# A nanobody against a bacterial DNA repair methyltransferase

This site asks one binder to match several kinds of chemistry: a helix carrying both acidic and basic side chains, an aromatic strand, and a largely hydrophobic stretch near the C-terminus. The target is methylated-DNA--protein-cysteine methyltransferase from Halalkalibacterium halodurans, and the binder is a nanobody. All structures and binding changes here are computed predictions, not experimental observations.

Target sequence: MNLYQDYYFSPIGPMEILASDTHVRHIRFSTTPSHQRPNEQTDHCIRELTDYFAGTLTQFTVSIHMRGTPFQQEVWKALASIPYGDTRTYQQIAALIGRENAYRAVGQAISHNPLALVIPCHRVVGKTGKLTGFAWGVERKKQLLDHEAQSRYVSLRNVFPSSFPSEK

Starting nanobody: QVQLVETGGGLVQAGGSLRLSCAASGNIRRIVNMGWFRQAPGKQRELVAAITHNYLALYADSVKGRFTISRDNTKGSVYLQMNSLKPEDTAVYYCAAQSLIPYGGLQDYWGRGTQVTVSS

Residues are numbered sequentially along each chain, without an antibody numbering scheme. Mutations are always in the binder, whose variable loops are CDR1, CDR2 and CDR3. Each variant is built on and compared with the running best, initially the starting nanobody.

1. Isoleucine 31 to lysine in CDR1 is paired with glycine 104 to tryptophan in CDR3. Ile31 grazes target Arg47, while Gly104 lies lightly against target Tyr7, Tyr8, Ile46 and Thr50. Predicted affinity decreases sharply, and the starting design stays. No reliable binding geometry emerges. Tryptophan may be too bulky for the glycine's place, but its effect cannot be separated from the lysine's.

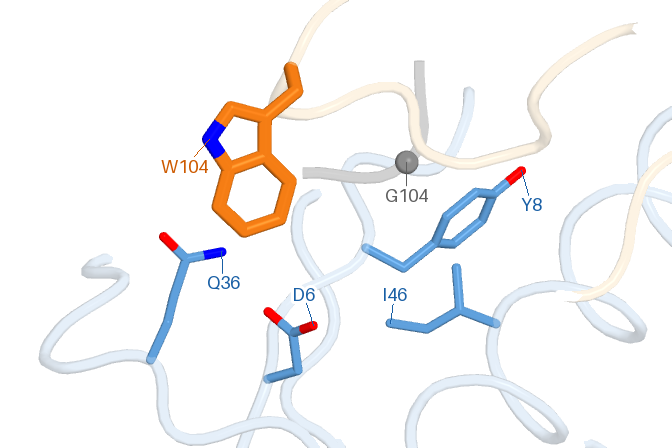
Glycine 104 to tryptophan, overlaid on the earlier pose, with the old residue gray, the new one orange, and target Asp6, Tyr8, Gln36 and Ile46 blue. Only one of the repeated predictions is pictured each time, with dashes for its possible hydrogen bonds; only those that persist from model to model count as bonds in the text.

2. Aspartate 108 to isoleucine replaces a CDR3 residue that hydrogen-bonds to target Ser162. The predicted effect is strongly negative, and the binder can no longer be placed with confidence. Isoleucine's side chain cannot form hydrogen bonds, so losing this polar link is a plausible cause.

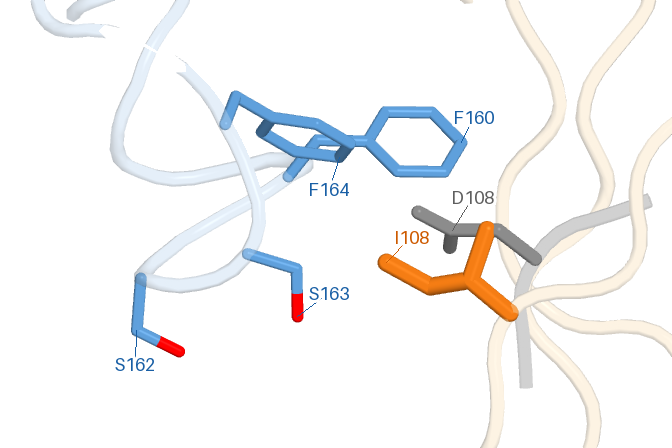
Aspartate 108 to isoleucine, beside target Phe160, Ser162, Ser163 and Phe164.

3. This variant combines asparagine 33 to glutamate in CDR1 with leucine 100 to valine in CDR3. Asn33 rests against target Val159, and Leu100 against target Ile46. Computed binding goes down steeply, leaving the arrangement of the complex uncertain. A negative charge near target Asp51, a shorter hydrophobic reach toward Ile46, or both could be responsible.

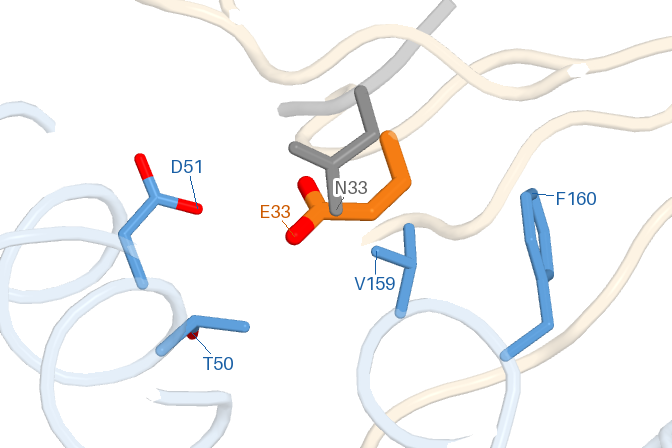
Asparagine 33 to glutamate, with target Thr50, Asp51, Val159 and Phe160.

4. Aspartate 108 to glutamate lengthens the hydrogen-bond partner of target Ser162 by one methylene group. Predicted affinity increases, and this variant becomes the running best. Glu108 keeps the bond and also lies against target Phe160. The longer chain probably adds nonpolar contact while still presenting a carboxylate to the serine.

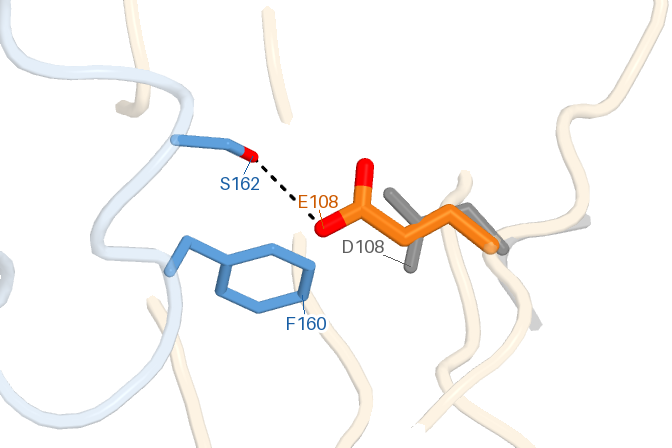
Aspartate 108 to glutamate, beside target Phe160 and Ser162.

5. Tyrosine 103 to phenylalanine removes a hydroxyl from CDR3. Tyr103 nestles against target Tyr7, Phe9 and Gln36, hydrogen-bonds to Gln36, and pairs its backbone with that of Phe9. Predicted affinity is essentially unchanged, so the running best keeps tyrosine. Phe103 retains everything except the bond to Gln36, suggesting that the hydroxyl contributes little.

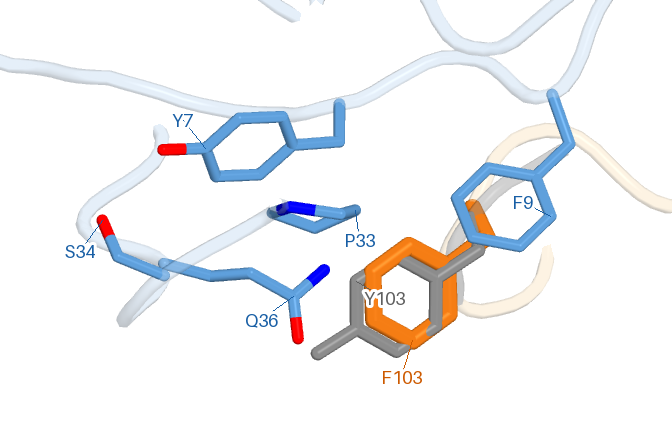
Tyrosine 103 to phenylalanine, among target Tyr7, Phe9, Pro33, Ser34 and Gln36.

6. Arginine 29 to serine in CDR1 comes with glycine 104 to tyrosine. On the target's charged helix, Arg29 touches Glu40, forms a salt bridge with Asp43 and makes a backbone hydrogen bond to Arg47. Gly104 brushes target Tyr7 and Tyr8. The pair is predicted to destabilize the complex greatly, and no dependable structure results. Serine cannot supply the salt bridge and tyrosine may crowd the strand, so either could contribute.

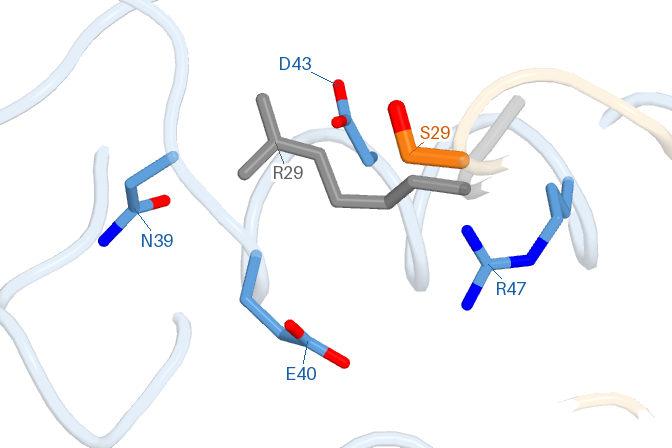
Arginine 29 to serine, with target Asn39, Glu40, Asp43 and Arg47.

7. Tyrosine 103 to proline alters both the side chain lying on target Tyr7, Phe9 and Gln36 and the backbone bonded to Phe9. Predicted affinity is much lower. Pro103 touches only Phe9 and makes neither of the tyrosine's hydrogen bonds. Proline lacks both an aromatic ring and a backbone NH, which likely outweighs gains such as a new backbone bond between binder Gly104 and target Tyr7.

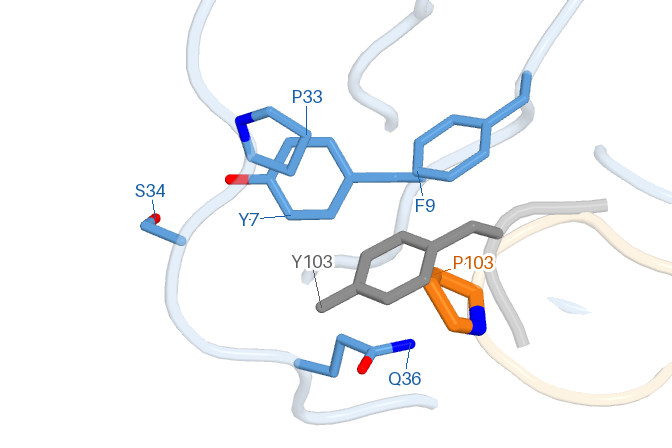
Tyrosine 103 to proline, among target Tyr7, Phe9, Pro33, Ser34 and Gln36.

8. Arginine 29 to tyrosine puts a neutral ring in place of the cation that meets target Glu40 and Asp43. Computed binding goes down. The backbone bond to target Arg47 survives, but the salt bridge and the Glu40 contact disappear. This acidic patch appears to prefer a long, positively charged partner.

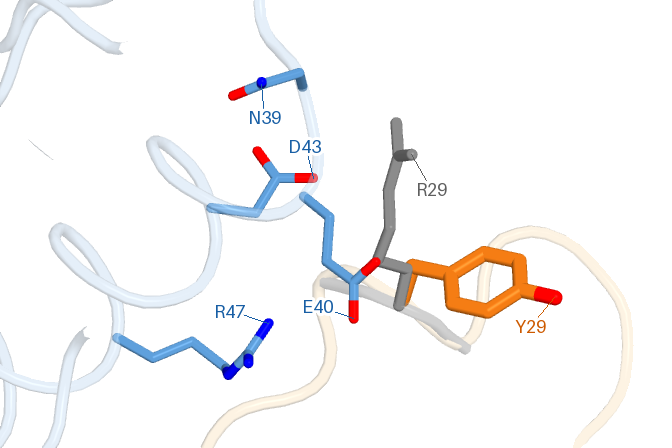
Arginine 29 to tyrosine, with target Asn39, Glu40, Asp43 and Arg47.

9. Alanine 50 to serine adds a hydroxyl to a CDR2 residue seated against target Val159 and Phe160. The predicted effect is large and negative, with no trustworthy placement of the binder. A likely reason is the cost of taking a hydroxyl out of water and burying it against nonpolar side chains.

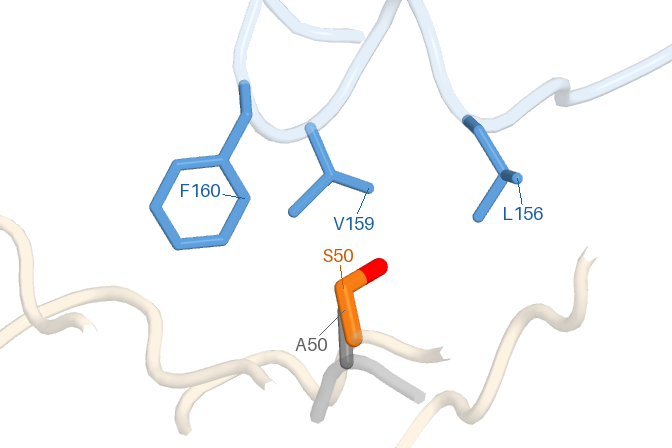
Alanine 50 to serine, beside target Leu156, Val159 and Phe160.

10. Arginine 30 to tyrosine and glycine 35 to histidine both fall in CDR1. Arg30 forms a salt bridge with target Asp43, and Gly35 only skims target Phe160. Predicted affinity decreases greatly, and the modelled complex is too uncertain to show contacts. The lost charge pair and added bulk near Phe160 are both possible causes.

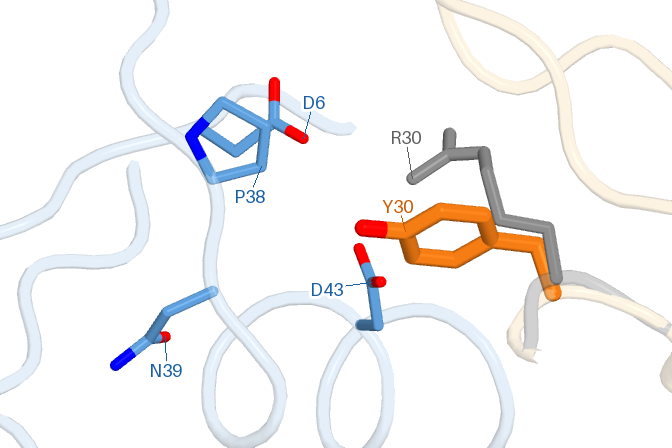
Arginine 30 to tyrosine, overlaid on the earlier pose, with target Asp6, Pro38, Asn39 and Asp43.

11. Valine 32 to alanine in CDR1 is paired with tyrosine 55 to glycine in CDR2. Val32 leans on target Arg47, while Tyr55 has no lasting contact with the target. The pair is predicted to stabilize the complex, and both mutations join Glu108 in the running best. Ala32 still meets Arg47, and Gly55 gains no steady partner. Hydrogen bonds from binder Asn33 to target Asp51 and from binder His53 to Arg47 are lost, so the contacts do not explain the gain, and neither mutation can be credited alone.

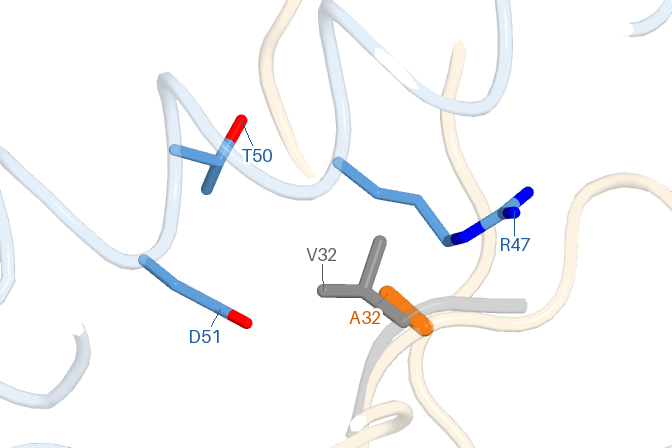
Valine 32 to alanine, beside target Arg47, Thr50 and Asp51.

12. Histidine 53 to asparagine in CDR2 accompanies tyrosine 103 to glycine. His53 rests on target Arg47, and Tyr103 on target Tyr7, Phe9 and Gln36. Computed binding goes down sharply. Asn53 keeps its contact and adds a hydrogen bond to Arg47, whereas Gly103 retains only the backbone bond to Phe9. The missing ring is the likelier cause, although this variant does not isolate it.

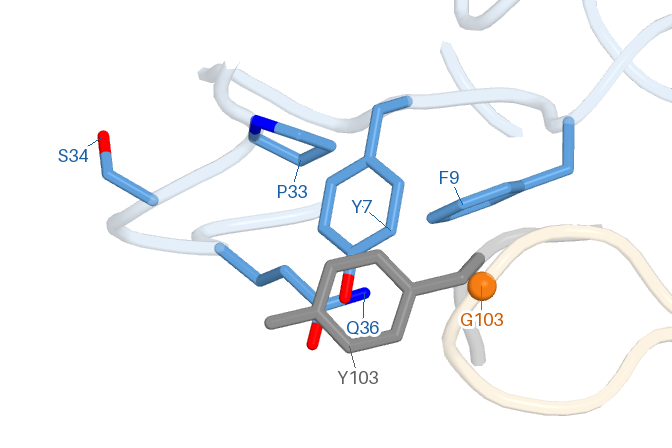
Tyrosine 103 to glycine, among target Tyr7, Phe9, Pro33, Ser34 and Gln36.

13. Glutamate 108 to tyrosine replaces the residue that touches target Phe160 and hydrogen-bonds to Ser162. Predicted affinity is lower. Tyr108 lies against target Phe160 and Phe164 but loses the serine bond, and the contacts of binder framework residues Phe37 and Leu47 shift. As with isoleucine, extra nonpolar surface seems a poor substitute for a carboxylate that reaches Ser162.

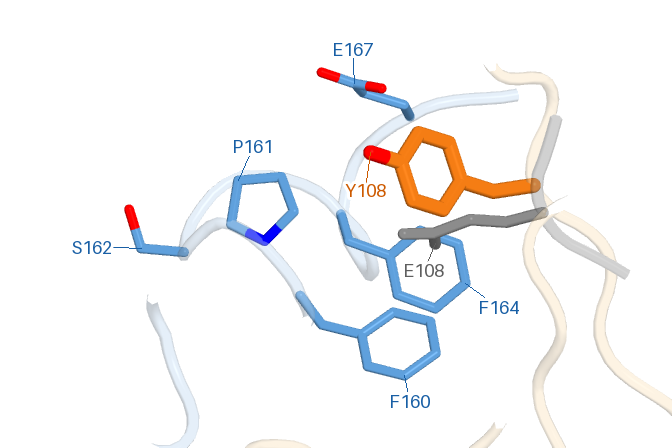
Glutamate 108 to tyrosine, with target Phe160, Pro161, Ser162, Phe164 and Glu167.

14. Isoleucine 31 to methionine swaps a branched side chain, in marginal contact with target Arg47, for an unbranched one. Computed binding stays about level, and the running best keeps isoleucine. Met31 makes a backbone hydrogen bond to Arg47, but its side chain finds no partner, which may be why the exchange matters little.

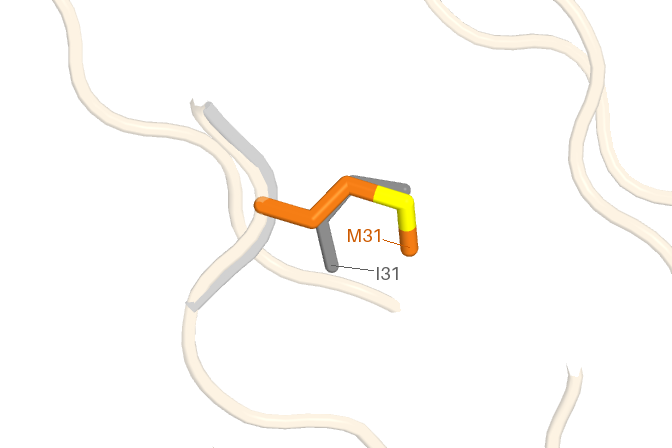
Isoleucine 31 to methionine, with no target residue near enough to draw.

15. Glycine 104 to tyrosine, now on its own, enlarges the residue that brushes target Tyr7 and Tyr8. The mutation is predicted to destabilize the complex severely. Tyr104 makes no persistent target contact, binder Tyr103 picks up target Pro33 and Ser34, and binder Leu106 leaves target Thr50. The loop seems to rearrange around the added bulk, which also fits both earlier variants with a large ring here.

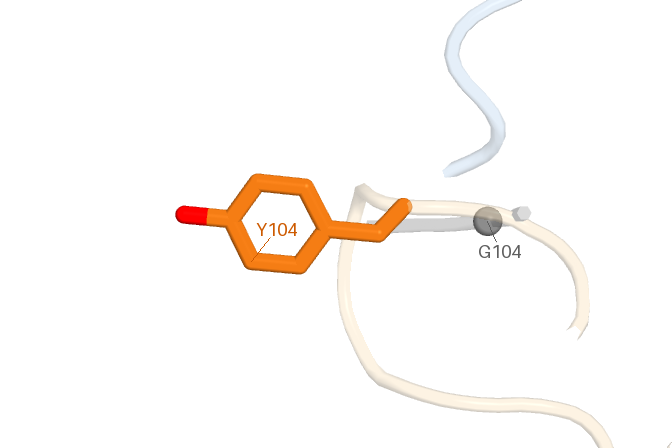
Glycine 104 to tyrosine, with the old binder overlaid on the new pose and no target residue near enough to draw.

16. Histidine 53 to asparagine is combined with tyrosine 103 to proline. The histidine touches target Arg47, and the tyrosine engages target Tyr7, Phe9 and Gln36. The predicted effect is strongly negative. Asn53 stays against Arg47, while Pro103 touches Phe9 and Gln36 but loses Tyr7 and the hydrogen bonds. Proline alone is already very costly in variant 7, so it probably accounts for much of this result.

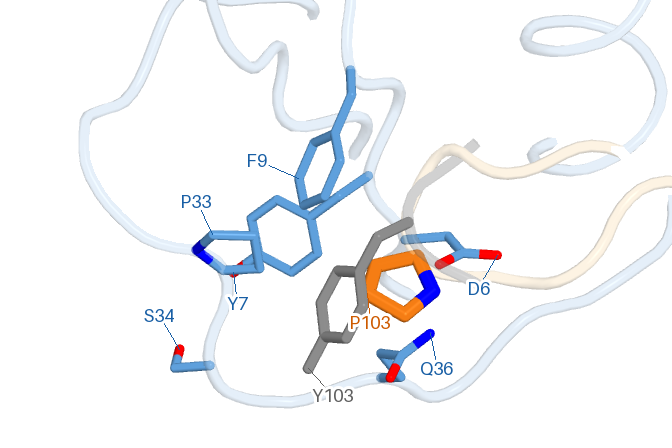
Tyrosine 103 to proline, among target Asp6, Tyr7, Phe9, Pro33, Ser34 and Gln36.

The best design overall is variant 11, carrying valine 32 to alanine, tyrosine 55 to glycine and aspartate 108 to glutamate. Its predicted affinity is much higher than that of the starting nanobody, and its interface is modelled with confidence.

Final nanobody: QVQLVETGGGLVQAGGSLRLSCAASGNIRRIANMGWFRQAPGKQRELVAAITHNGLALYADSVKGRFTISRDNTKGSVYLQMNSLKPEDTAVYYCAAQSLIPYGGLQEYWGRGTQVTVSS

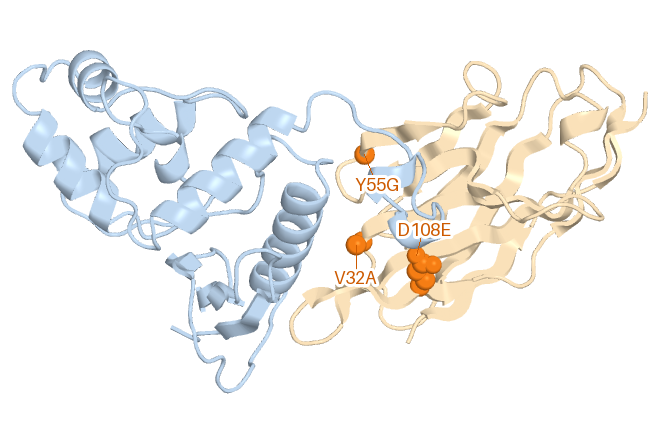
The whole final complex, with the target pale blue, the binder pale orange and the side chains that differ from the start as orange spheres.

The predictions favor a different chemistry for each part of this target. At the charged helix, they favor arginine at binder position 29, paired with target Asp43. Binder Arg30 shares that partner, though it is never mutated alone. Alanine at position 32 and glycine at 55 are favored as a pair, for reasons that remain unclear.

At the aromatic strand, they favor tyrosine or phenylalanine at binder position 103, with the ring against target Tyr7, Phe9 and Gln36 and the backbone bonded to Phe9, followed by glycine at 104.

Along the C-terminal stretch, the modelled interface rests on nonpolar binder residues Phe37, Leu47, Ala50, Leu58 and Ala96, which together cover target Leu156, Val159 and Phe160. At its edge, glutamate is the best residue tried at binder position 108, reaching both target Phe160 and Ser162.

The predictions argue against removing the binder's charge at 29 or 108, adding a hydroxyl at 50, placing proline or probably glycine at 103, and putting a large ring at 104.